Q: How does a binder grip a helical surface where glutamates, lysines and an arginine lie among hydrophobic side chains? The target is an HTH lysR-type domain-containing protein from Pedobacter quisquiliarum, and the binder is a nanobody, numbered sequentially rather than by an antibody scheme.

Target: MPPIKSITLNIHQLEHIIALDRFKNLSKAAEYCYVAEATLNTTIKKLEVQLGIVLFTRVQKHVYTTDAGAEIIVEAKKIVEQSEVLVATAKKIKSNLTAQAKVLADQTLV

Starting nanobody: QVQLVETGGGLVQPGGSLRLSCTASGFTGPIHSMTWYRQAPGKQRELVAVIYGFSDRTNYTDSVRGRFTISRDNTKNMVYLQMNSLKPEDTAVYYCNVSPDDSWGQGTQVTVSS

Backbone model:
Amino acid sequence: MPPIKSITLNIHQLEHIIALDRFKNLSKAAEYCYVAEATLNTTIKKLEVQLGIVLFTRVQKHVYTTDAGAEIIVEAKKIVEQSEVLVATAKKIKSNLTAQAKVLADQTLV
Amino acid sequence: QVQLVETGGGLVQPGGSLRLSCTASGFTGPIHSMTWYRQAPGKQRELVAVIYGFSDRTNYTDSVRGRFTISRDNTKNMVYLQMNSLKPEDTAVYYCNVSPDDSWGQGTQVTVSS
């Protein structure tokens, strides 16, 4: 069993498996993710090694999501959604800091 | 440069329906979410609906839940907002926005007159 501290996940790996599950086609998934097909395939294979789980198989040029892959992808979707919440939170905080800076600048002009 | 074009606004009677469209182009990376906002005169821009780029999950502000439906067409980079049972308080300029980009279009006016 690989040590947990050696498993490094990034959002792009999760986006790639979600896209491949949606399109069932490496070319279309790669296009959707704005990467080369080879990059998509490498990213997914690296993730499968890191998790120790086969997420996809190919039969006669068709891509199929395994049962285990489907379970992992449910969790991947939650993670990617939360990354957007984090970005939205940062935008809100930046807006508040800009408003505070304007108030302080107006006070120093008096 | 990301370009956003909203269409489909107009004048409608209370209880009526409109369908807004947003065309998005000029991306250099995947779209993580597409969001409809609205801004009524004298008010701040508020979130109306969001659809996520990878999960297709949706969420809505409470005042429109059950009446509005956000959807998208990934093959055309288009996002739609189907607005049913429109009320005068839905009157606003409606904007689409995409994440992670921070660009805004000109918006489309929706007017619900009693």

A: In general, it must cover nonpolar surface while giving partners to the charges it buries. Every structure and binding verdict here comes from computation, not experiment.

Q: Round 1 makes the nanobody mutations T28A/F54Y. What happens?

A: T28 in CDR1 grazes target Y34. F54 in CDR2 rests against target E15, I18, Y32 and V80, its backbone hydrogen-bonding to R22. The predicted loss is large, and no reliable pose emerges to explain it.

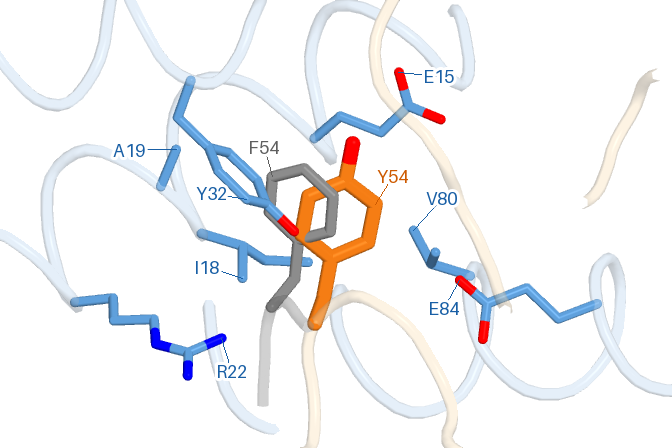
F54Y near target E15, I18, Y32 and V80, with the old side chain gray, the new one orange and target residues blue. Each close-up shows one of several predicted models, with close polar atoms joined by dashes; the discussion ignores those that don't recur across predictions.

Q: What about F54I alone?

A: Replacing that same ring with isoleucine underperforms badly in silico, again without a dependable pose. Hydrophobicity alone seems insufficient, so the ring's shape may matter.

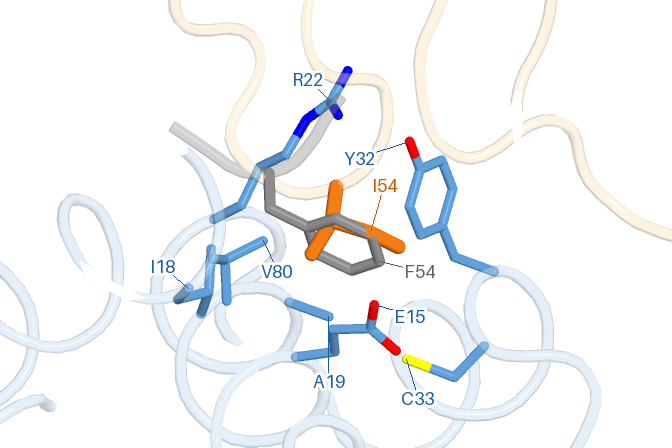
F54I beside target E15, I18, Y32 and V80.

Q: And F27L/F54Q?

A: Binder F27 only brushes target Y34, while F54 trades its ring for an amide. The design is predicted to bind far worse and cannot be placed confidently. Losing the ring is a plausible cause, though F27L may contribute.

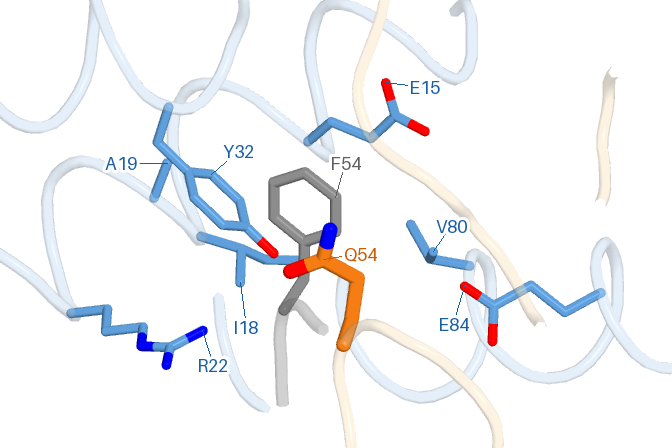
F54Q among target E15, I18, Y32 and V80.

Q: What does H32R/S55T do in round 4?

A: Binder H32 hydrogen-bonds to target E15, and S55 lies against target K77 and E81. The predicted effect is positive, making this the baseline. R32 forms a salt bridge with E15 and touches target E84, while T55 adds a hydrogen bond to E81. Binder F54 gains target C33 but loses V80 and its R22 bond. Better pairing with the glutamates probably helps, though neither mutation is isolated.

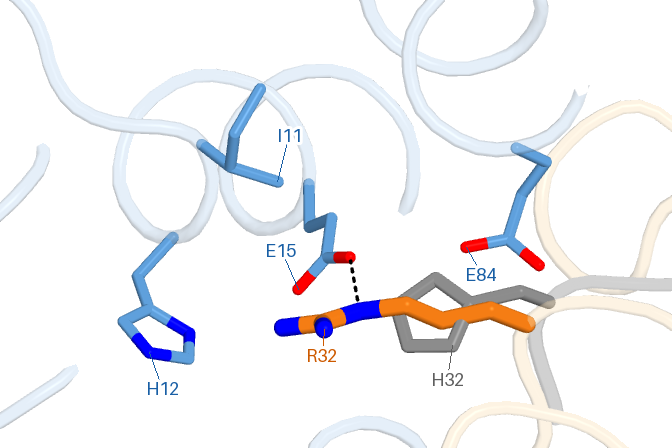
H32R with target I11, H12, E15 and E84.

Q: How does S33T/T55S compare with that baseline?

A: Binder S33 touches and hydrogen-bonds to target E84, and T55 has its bond to E81. The pair underperforms in silico. T33 keeps the hydrogen bond but loses the packing, S55 lets go of E81, and binder N97 loses a bond to target K91. Either mutation could be responsible.

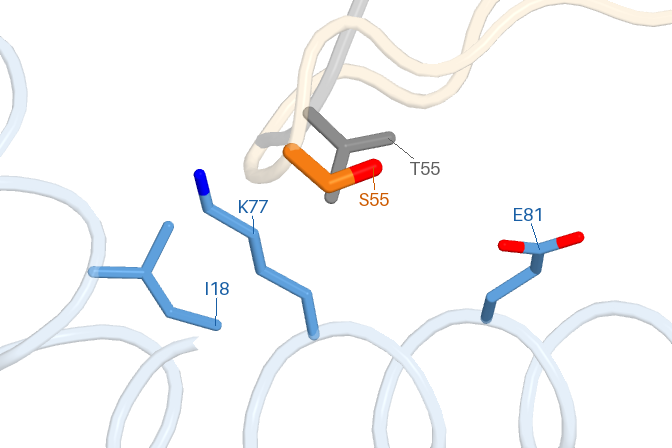
T55S near target I18, K77 and E81.

Q: And S33T/G53F?

A: Besides altering that E84 contact, this replaces G53, whose backbone bonds to target R22 and Y32. The result is a predicted loss. F53 keeps those bonds without adding packing, and T33 touches E84 without a hydrogen bond. Threonine may fit less well than serine, but it never appears alone.

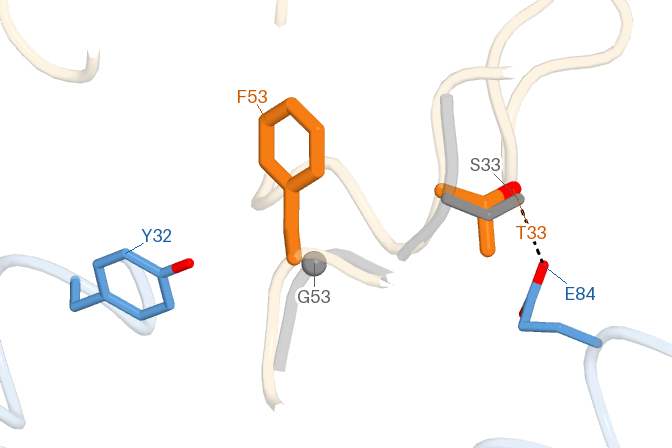
G53F and S33T with target Y32 and E84.

Q: Round 7 is R32N/S33R. What follows?

A: Binder R32 pairs with target E15, and both old residues touch E84. The predicted effect is strongly negative. The pose shifts, N32 scarcely reaches either glutamate, and R33 sits near target K91. A lost salt bridge and new charge repulsion are likely reasons.

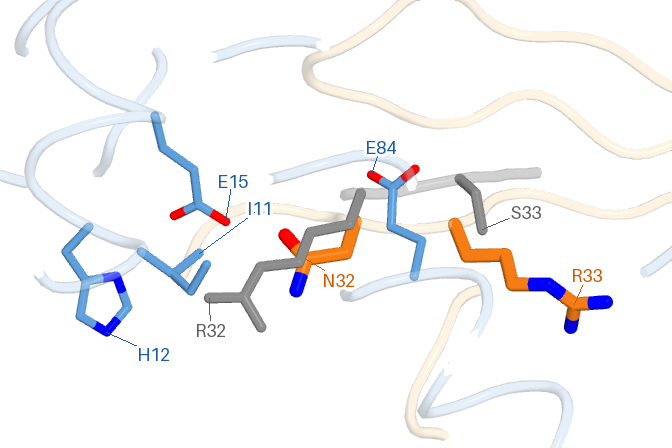
R32N and S33R near target H12, E15 and E84.

Q: What about N97D/D102N in CDR3?

A: Both old residues engage target K91, N97 by a hydrogen bond and D102 by a salt bridge. Predicted binding is essentially unchanged, so the baseline stays. D97 takes over the salt bridge as N102 nearly disengages, suggesting an even trade.

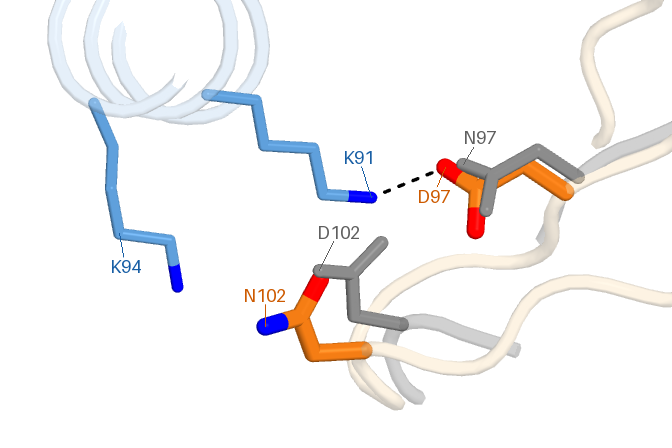
N97D and D102N beside target K91 and K94.

Q: And S99R, in the same loop?

A: S99 hydrogen-bonds to target E84. Arginine outperforms it in silico and joins the baseline. R99 makes a salt bridge with E84 and lies against target V87. That apparently outweighs its proximity to target K91 and the loss of bonds from binder G53 and D56 to R22, and from N97 to K91.

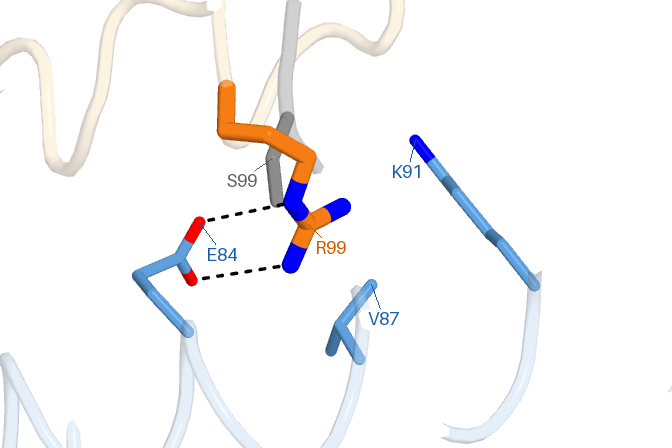
S99R with target E84, V87 and K91.

Q: What does Y52L do in round 10?

A: Y52 in CDR2 covers target E81, E84 and V85. The mutant is predicted to bind worse. Leucine keeps both glutamates but misses V85, and binder R32 loses E84, although D56 regains target R22. The smaller side chain probably covers this helix less well.

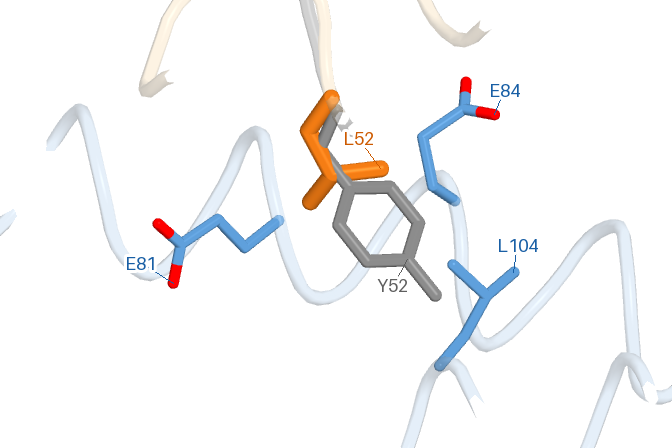
Y52L near target E81, E84 and L104, with the old binder laid onto the new pose.

Q: And T28A by itself?

A: T28 skims target C33 and Y34. The predicted effect is neutral, and the mutation is not kept. Alanine skims the same residues, so this position seems peripheral.

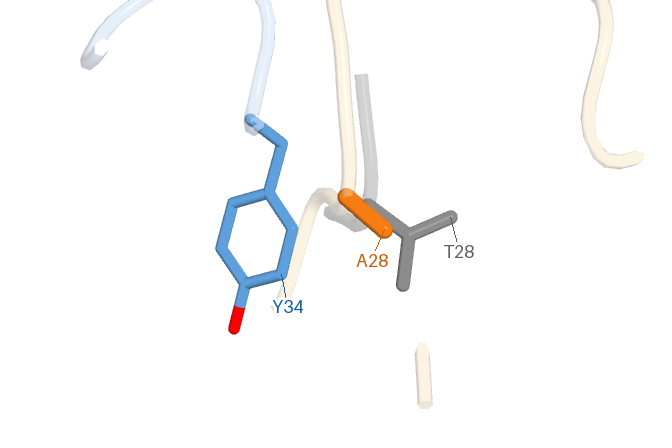
T28A beside target Y34.

Q: Round 12 applies T28A/F54Y to the current baseline. How does it fare?

A: T28 remains marginal, and F54 now contacts target E15, I18 and V80. The pair comes out about level in silico and is not carried forward. Y54 keeps those contacts, hydrogen-bonds to E15 and reaches target K77. Given the large predicted loss in round 1, tolerance for this pair seems to depend on the mutations acquired since.

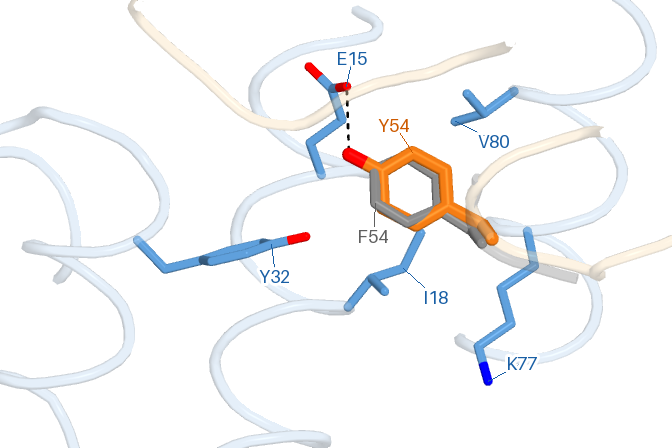
F54Y among target E15, I18, Y32, K77 and V80.

Q: What about R32K/R57G?

A: Binder R32 bridges to target E15 and touches I11, V80 and E84, while R57 in CDR2 has a salt bridge with target E81. The pair brings a predicted gain and becomes the baseline. K32 retains E15 and E84, G57 hardly reaches E81, and binder F54 loses target I18. These thinner contacts do not explain the gain, and neither mutation can be credited alone.

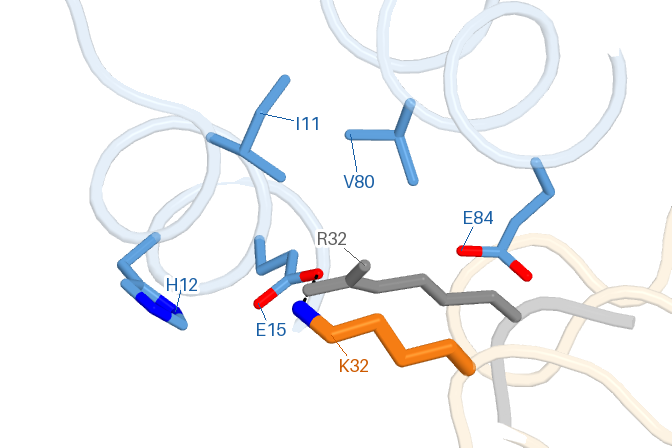
R32K with target I11, E15, V80 and E84.

Q: And G29H in CDR1?

A: G29 makes only glancing contact with target Y34. Predicted binding hardly moves, and the baseline stands. Histidine is just as loosely engaged, which probably explains why.

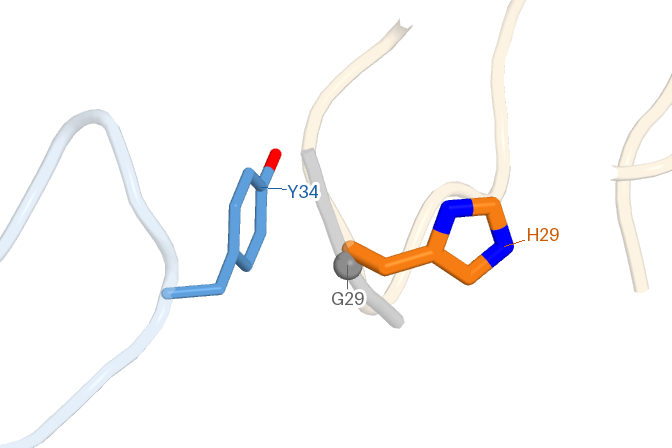
G29H near target Y34.

Q: What happens with D102P?

A: D102 holds a salt bridge with target K91. There is no clear predicted gain or loss, so aspartate stays. Proline makes no lasting target contact, suggesting that this bridge contributes little, as is common for exposed charge pairs.

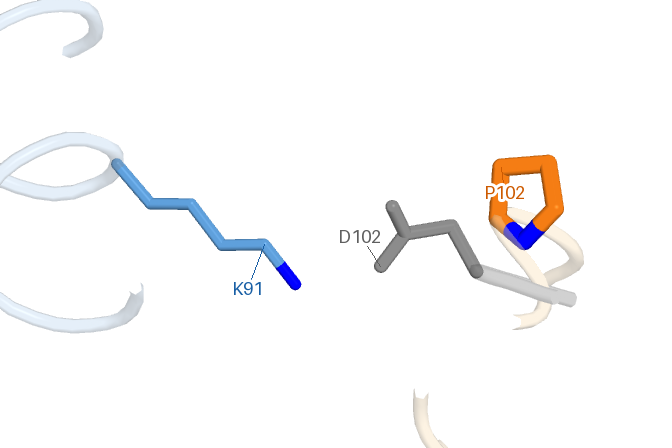
D102P beside target K91.

Q: Round 16 is P30Y/D56N. What changes?

A: Binder P30 sits against target C33 and Y34, and D56 pairs with target R22. The design underperforms by a wide margin in silico. Y30 keeps proline's contacts and adds hydrogen bonds to target H12 and E15, while N56 almost leaves R22. Losing the salt bridge or proline's rigidity may cost more than the new bonds return.

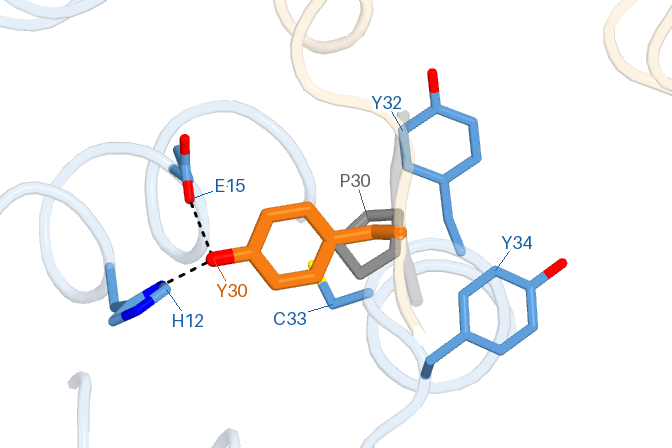
P30Y with target H12, E15, C33 and Y34.

Q: And S33Y/F54V?

A: S33 bonds to target E84, and F54 here meets target E15, Y32 and C33. A large predicted loss follows, with no trustworthy pose. Removing the ring is a likely cause, and tyrosine may also crowd binder position 33.

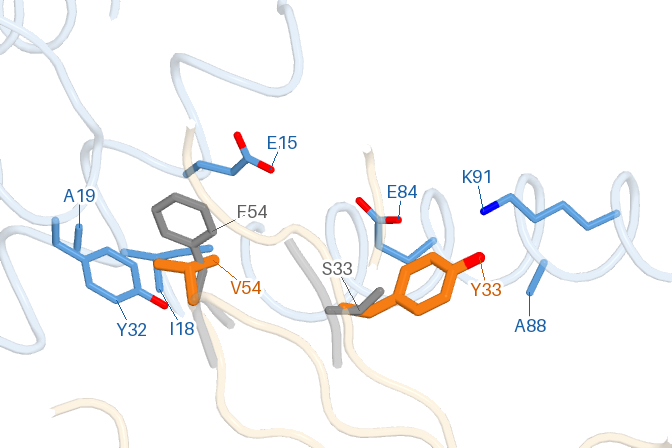
F54V and S33Y near target E15, Y32, E84 and K91.

Q: What about Y52K/G57N?

A: Y52 lies across target E81 and E84, and G57 only grazes E81. This design is predicted to bind much worse. K52 forms a salt bridge and N57 a hydrogen bond with E81, but binder T55 loses its bond there, and K32 and S33 lose their packing against E84. The new polar contacts may disturb an arrangement that the tyrosine supports.

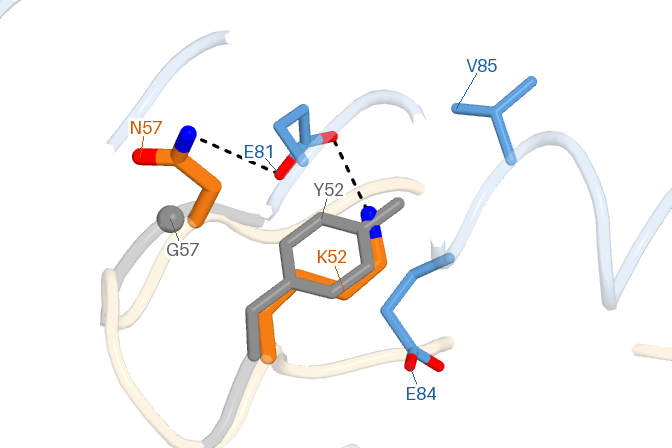
Y52K and G57N with target E81, E84 and V85.

Q: Which design is best overall?

A: The round 13 baseline, which carries H32K/S55T/R57G/S99R. It is predicted to bind far better than the start, with a confidently modelled interface.

Final nanobody: QVQLVETGGGLVQPGGSLRLSCTASGFTGPIKSMTWYRQAPGKQRELVAVIYGFTDGTNYTDSVRGRFTISRDNTKNMVYLQMNSLKPEDTAVYYCNVRPDDSWGQGTQVTVSS

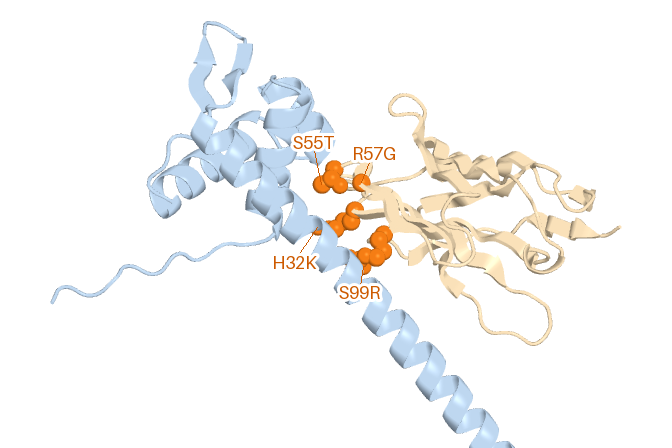
The final complex, with the target pale blue, the binder pale orange and side chains that differ from the start as orange spheres.

Q: So what does this target want from a binder?

A: The predictions favor positive side chains at binder positions 32 and 99, facing target E15 and E84, and small hydroxyl residues, S33 and T55, bonding to E84 and E81. They also favor aromatic rings at binder positions 52 and 54, with tyrosine tolerated at 54 only in a later background. P30 and D56 are worth keeping, though their contributions are not separated. Binder positions 28, 29 and 102 tolerate the substitutions tried, and 57 need not be arginine.

The changes to avoid, by these predictions, are nonaromatic residues at 52 or 54 and probably larger ones at 33. An extra salt bridge or hydrogen bond is no assurance of a predicted gain, especially when neighboring contacts are lost with it.